# Fitting a nanobody to an Rrf2 family repressor

How can a binder hold on to a surface that mixes charged side chains, nonpolar patches and exposed backbone? Each polar group it covers gives up water and needs a new partner, while each nonpolar patch calls for a matching shape. The target here is an Rrf2 family transcriptional regulator, a nitric oxide-sensitive repressor from Alphaproteobacteria. Every structure and outcome below reflects how a prediction model sees the interface, and none is a laboratory measurement.

Target sequence: MRLTKFTDYSLRVLMYAAMHEDRLVTIEETAEINAISRAHVKKVVMSLTRQGYLRGQRGRSGGFTLAMHPSQINLGKLIRQTEPDFRLVECLGPDNACALTPVCRLPRMMKRALAAFVAVFDAHTLADAITGKVTL

Starting nanobody: QVQLVESGGGLVQPGGSLRLSCAASGSTSYLGRMGWYRQAPGEQRESVASMSSVGIIKYADSVKGRFTISRDNAKNTVALQMNSLKPEDTAVYYCHAYSYADGRRYRYWGQGTQVTVSS

Numbering is sequential along each chain rather than by an antibody scheme. Residues belong to the nanobody unless identified as the target's. Each round alters the working design, meaning the best so far, in one of its binding loops: CDR1, CDR2 or CDR3.

## 1. Y100->W

Y100->W in CDR3 ranks lower than the starting design. Tyrosine hydrogen-bonds to target E21 and lies against the target stretch from L66 to H69. Tryptophan keeps only target M68 and H69, while R104 and R105 lose their packing against target R55 and T65. The larger ring probably shifts the loop, so Y100 stays.

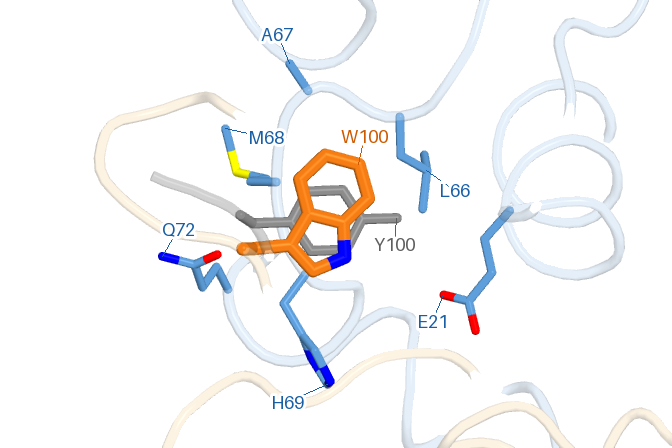
Y100->W, with the old side chain gray, the new one orange, and target residues including E21, M68 and H69 blue. Dashes in these pictures mark polar contacts in a single prediction; the discussion ignores those that don't recur across predictions.

## 2. K58->H

With K58->H in CDR2, predicted affinity is lower. Lysine forms a salt bridge with target D22, hydrogen-bonds to target H20 and rests against target L136. Histidine, shorter and mostly uncharged, merely grazes that leucine. Lost reach and charge are the likely cause, and K58 is retained.

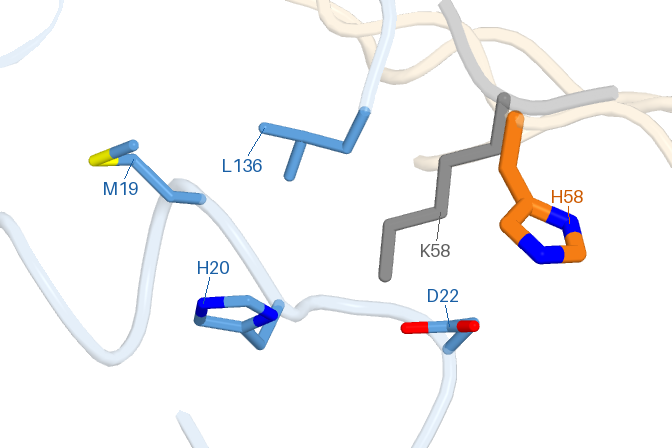
K58->H beside target H20, D22 and L136.

## 3. I57->W

I57->W in CDR2 is predicted to diminish binding. The isoleucine backbone hydrogen-bonds to the backbone of target V134 and L136, like neighbouring strands in a sheet, while its side chain meets target T135. Tryptophan holds no lasting contact, and G55 and I56 also release this strand. Its bulk seems to disrupt the pairing, so I57 remains.

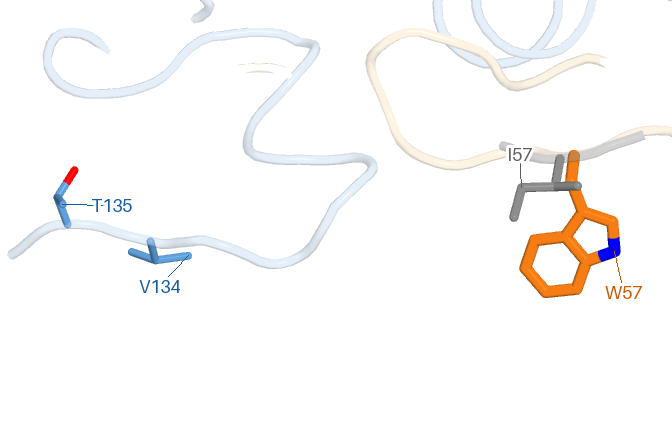
I57->W with target V134 and T135.

## 4. L31->D

L31->D in CDR1 is far inferior by the score. Leucine makes a backbone hydrogen bond to target H69, but with aspartate the nanobody cannot be placed reliably. There are no new contacts to interpret, although a charge here may unsettle the loop. The replacement is dropped.

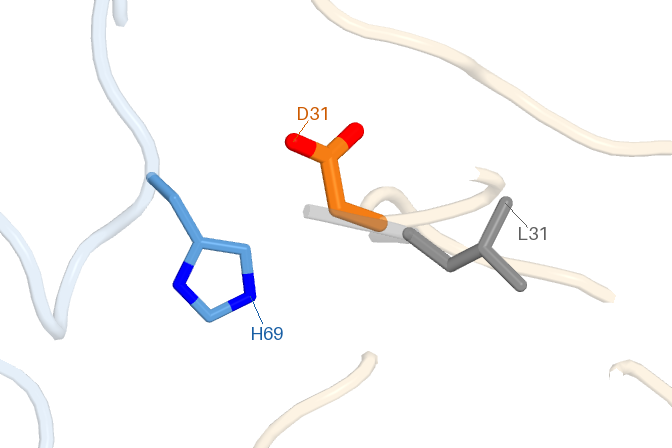
L31->D near target H69.

## 5. G32->F

G32->F, also in CDR1, ranks much lower. Glycine only brushes target E21 and H69, and the phenylalanine variant yields no trustworthy arrangement of the complex. The position may lack room for a ring, or need backbone angles that favor glycine. G32 is kept.

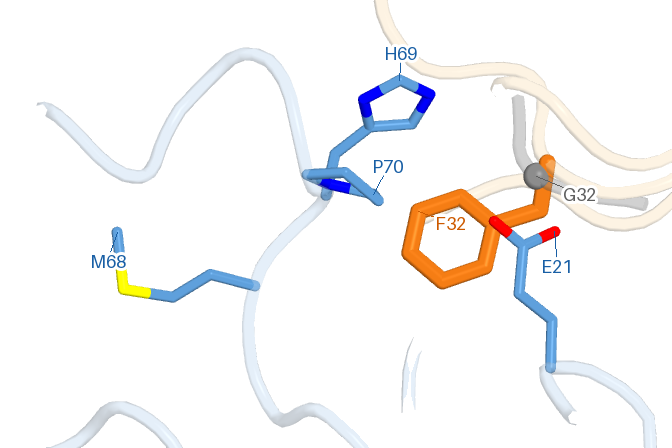
G32->F among target E21, M68, H69 and P70.

## 6. I57->V

The modelled interaction gets weaker with I57->V. Valine preserves the backbone bonds to target V134 and L136 but, being a carbon smaller, loses the packing against target T135. Isoleucine stays, apparently large enough to reach its partner without disturbing the strand.

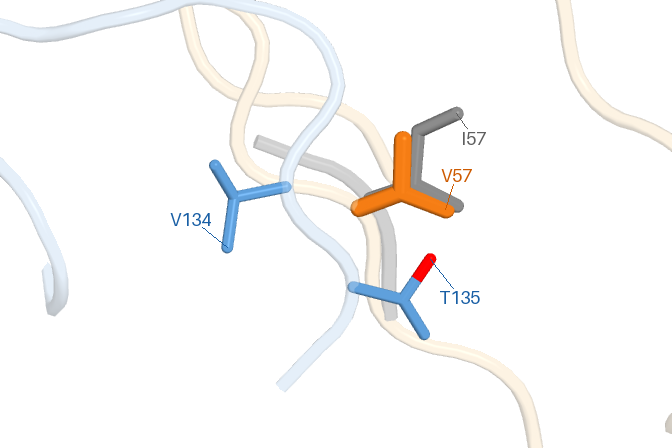
I57->V alongside target V134 and T135.

## 7. K58->S

K58->S is inferior by the score. Serine sustains none of lysine's contacts with target H20, D22 and L136. Together with the histidine result, this suggests a need for a long, positively charged side chain, and lysine remains.

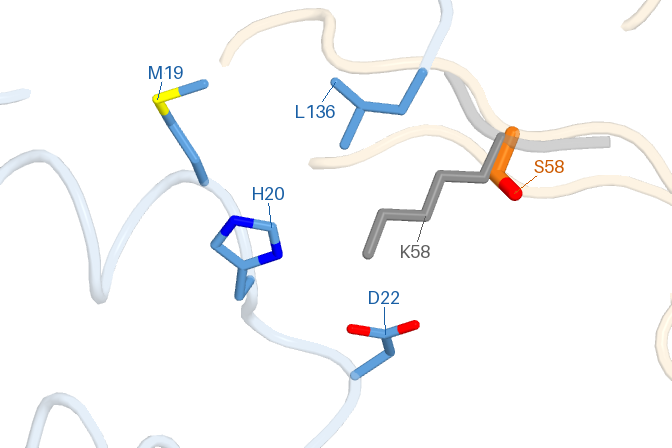
K58->S with target H20, D22 and L136.

## 8. Y59->K

Y59->K in CDR2 leaves predicted affinity about the same. Tyrosine leans on target T135, whereas lysine finds no steady partner. That ring contact therefore seems to contribute little. With nothing gained, the working design keeps Y59.

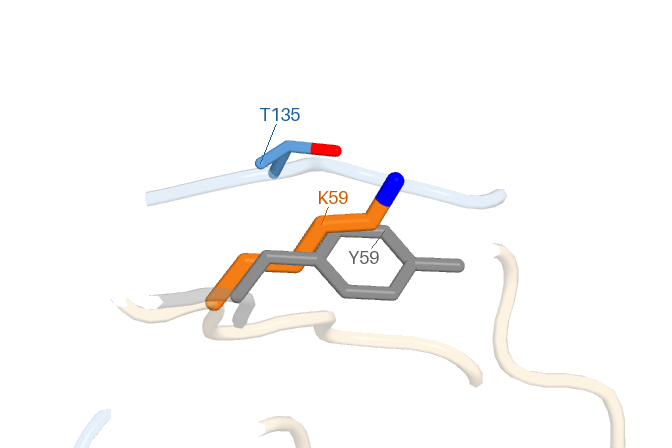
Y59->K near target T135.

## 9. Y30->D

Y30->D in CDR1 is predicted to diminish binding sharply. Tyrosine lies against target H69 and Q72. Aspartate retains only the histidine contact, and Y100 loses its packing against target E21. These changes look modest for so large a drop, so the cost of partly burying a negative charge may contribute. Y30 stays.

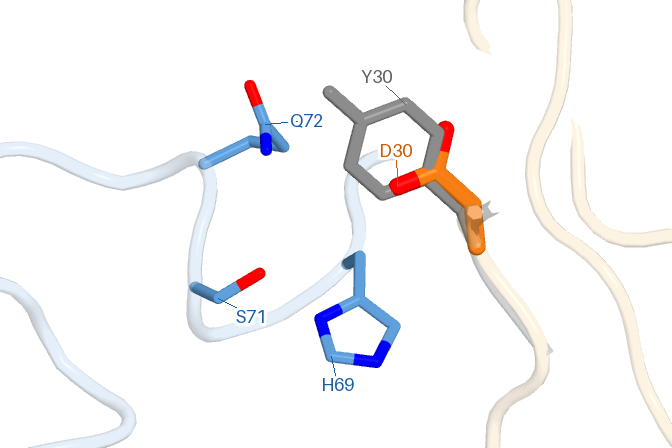
Y30->D beside target H69, S71 and Q72.

## 10. R105->N

R105->N in CDR3 ranks about level with the working design. Arginine hydrogen-bonds to the backbone of target E21 and touches target T65. Asparagine instead bonds to target R55, T65 and the L66 backbone.

Elsewhere, R33 gains a salt bridge to target D22, S53 switches from target H69 to E21, and K58 and Y100 lose some packing. Gains and losses appear to cancel, and R105 is retained.

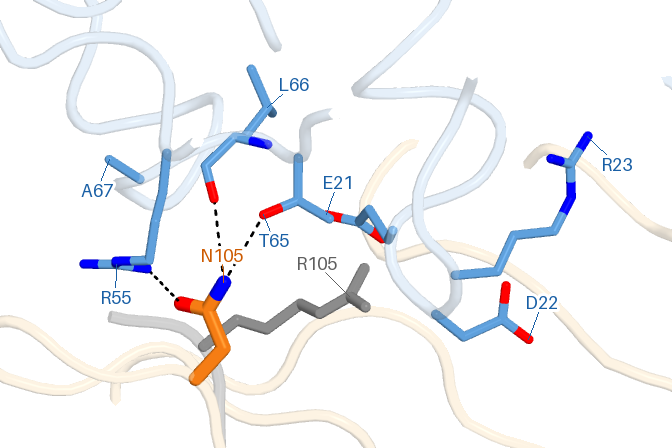
R105->N amid target E21, R55, T65 and L66.

## 11. Y30->G

The modelled interaction is about as strong after Y30->G. Glycine gives up the contact with target Q72 and scarcely reaches target H69. The ring thus looks dispensable, which suggests that round 9 suffers from adding aspartate more than from removing tyrosine. The working design still carries Y30.

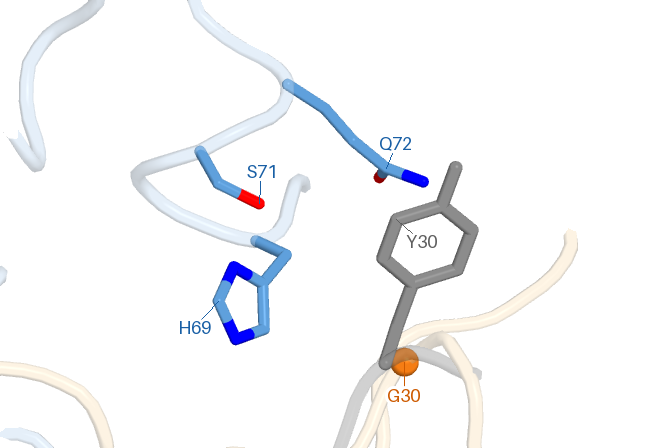
Y30->G with target H69, S71 and Q72.

## 12. R105->H

For R105->H, predicted affinity is lower. Histidine trades arginine's contacts for a hydrogen bond to the backbone of target L66. The losses elsewhere match those seen with asparagine, but histidine lacks the bonds to target R55 and T65, and R33 gains no salt bridge. This poorer compensation may explain the difference, and R105 stays.

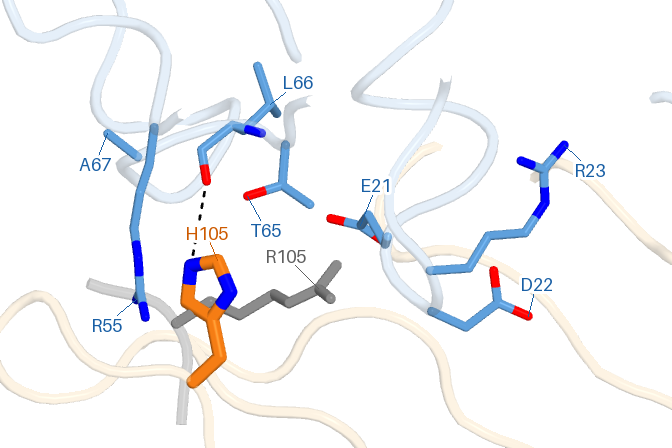
R105->H among target E21, R55, T65 and L66.

## 13. L31->V

L31->V is superior by the score. Both residues make the same backbone hydrogen bond to target H69, so the contacts do not explain the gain. Valine branches close to the backbone and may help set the loop's shape while remaining nonpolar. V31 enters the working design.

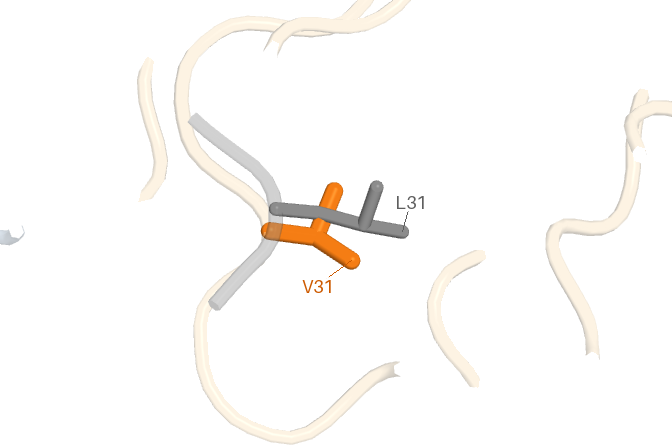
L31->V, with no target residue near enough to be drawn.

## 14. V31->N

V31->N ranks far lower than the updated working design. Where valine bonds through its backbone to target H69, asparagine leaves the nanobody's placement uncertain. Since neutral asparagine fares much like aspartate, the likely problem is polarity, with or without charge. V31 is kept.

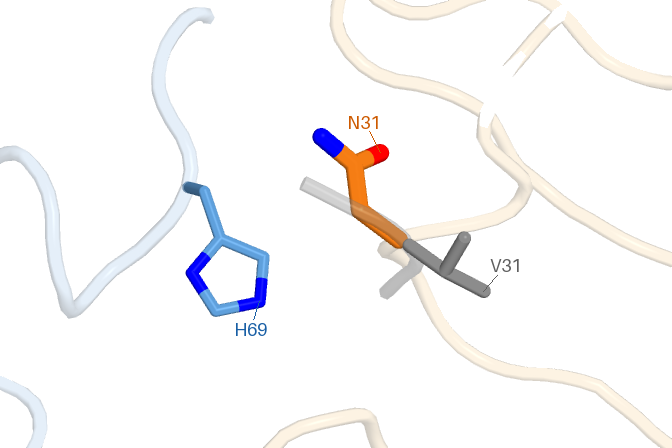
V31->N near target H69.

## 15. V54->L

V54->L in CDR2 is predicted to boost binding. Valine sits against target A127 and I130, and leucine keeps those contacts while extending to target P70. The longer side chain probably shields more of this nonpolar patch from water. L54 is carried forward with V31.

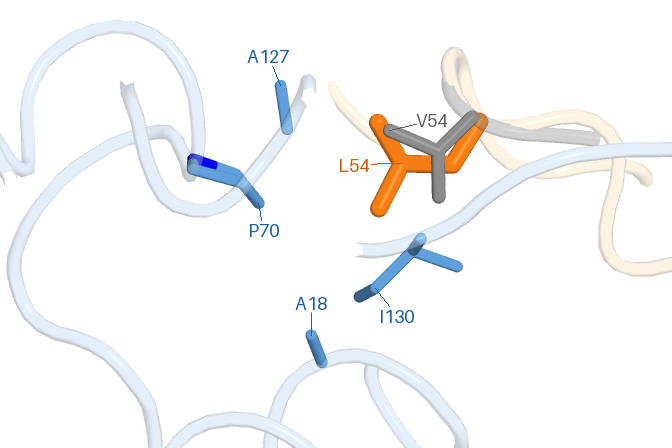
V54->L with target A18, P70, A127 and I130.

## 16. R104->Q

R104->Q in CDR3 makes little difference to predicted affinity. Arginine lies against target R55 despite their like charges. Glutamine maintains the packing, removes the repulsion and adds a hydrogen bond. Water may damp both the repulsion and the benefit of the new bond. R104 remains.

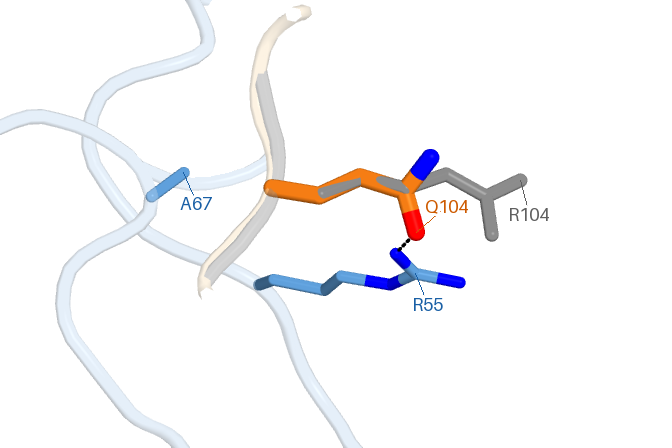
R104->Q beside target R55 and A67.

## 17. Y98->I

With Y98->I in CDR3, the modelled interaction gets stronger. Tyrosine rests on target D22 and hydrogen-bonds to its backbone, whereas isoleucine only skims target E21. K58 also loses its packing against target D22.

However, new hydrogen bonds reach the target backbone: from R33 to target M19, from the R104 backbone to target A67, and from R107 to target D22. Removing the ring plausibly lets these residues settle closer. I98 joins the working design.

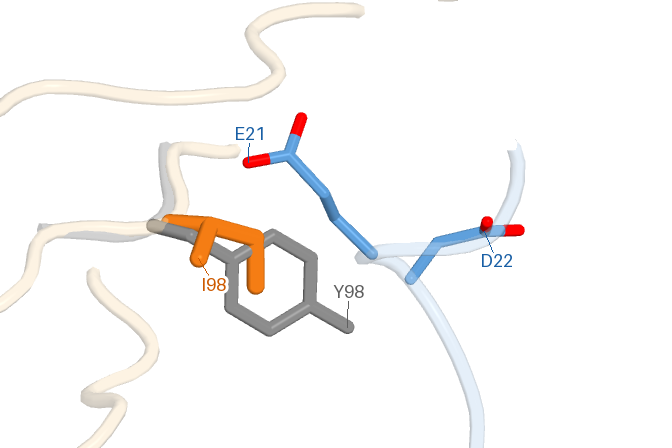
Y98->I near target E21 and D22.

## What this target wants from a binder

The best design combines L31->V + V54->L + Y98->I. It ranks far higher than the start, and its interface is predicted with confidence.

Final sequence: QVQLVESGGGLVQPGGSLRLSCAASGSTSYVGRMGWYRQAPGEQRESVASMSSLGIIKYADSVKGRFTISRDNAKNTVALQMNSLKPEDTAVYYCHAISYADGRRYRYWGQGTQVTVSS

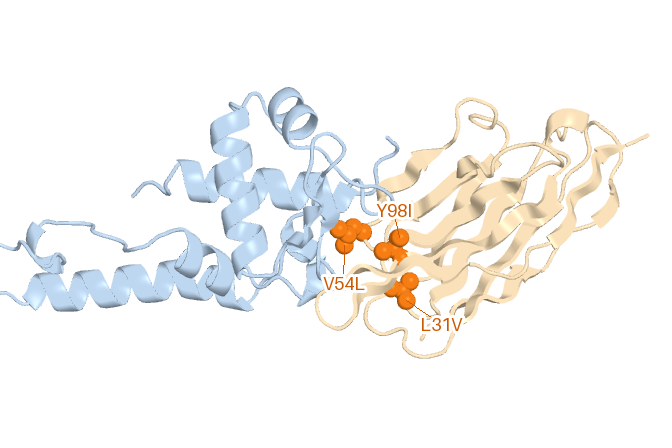
The whole final complex, with the target pale blue, the binder pale orange and the side chains that differ from the start as orange spheres.

In CDR2, the predictions favor backbone pairing of G55 and I57 with the target strand from V134 to L136, with isoleucine preferred at 57 over both valine and tryptophan. They also favor leucine at 54 for the nonpolar patch of target P70, A127 and I130, and a long, positive lysine at 58 for target H20 and D22.

In CDR3, tyrosine is favored at 100, where it links target E21 to the target stretch from L66 to H69. Isoleucine at 98 seems to leave room for other residues to bond to the target backbone. CDR1 does best with a compact nonpolar residue at 31 and glycine at 32.

There is some freedom elsewhere: glycine at 30, lysine at 59, glutamine at 104 and asparagine at 105 are each tolerated singly. The predictions disfavor histidine at 105, tryptophan at 100 and shorter, neutral side chains at 58. Above all, they argue against aspartate at 30, polar side chains at 31 and a bulky ring at 32.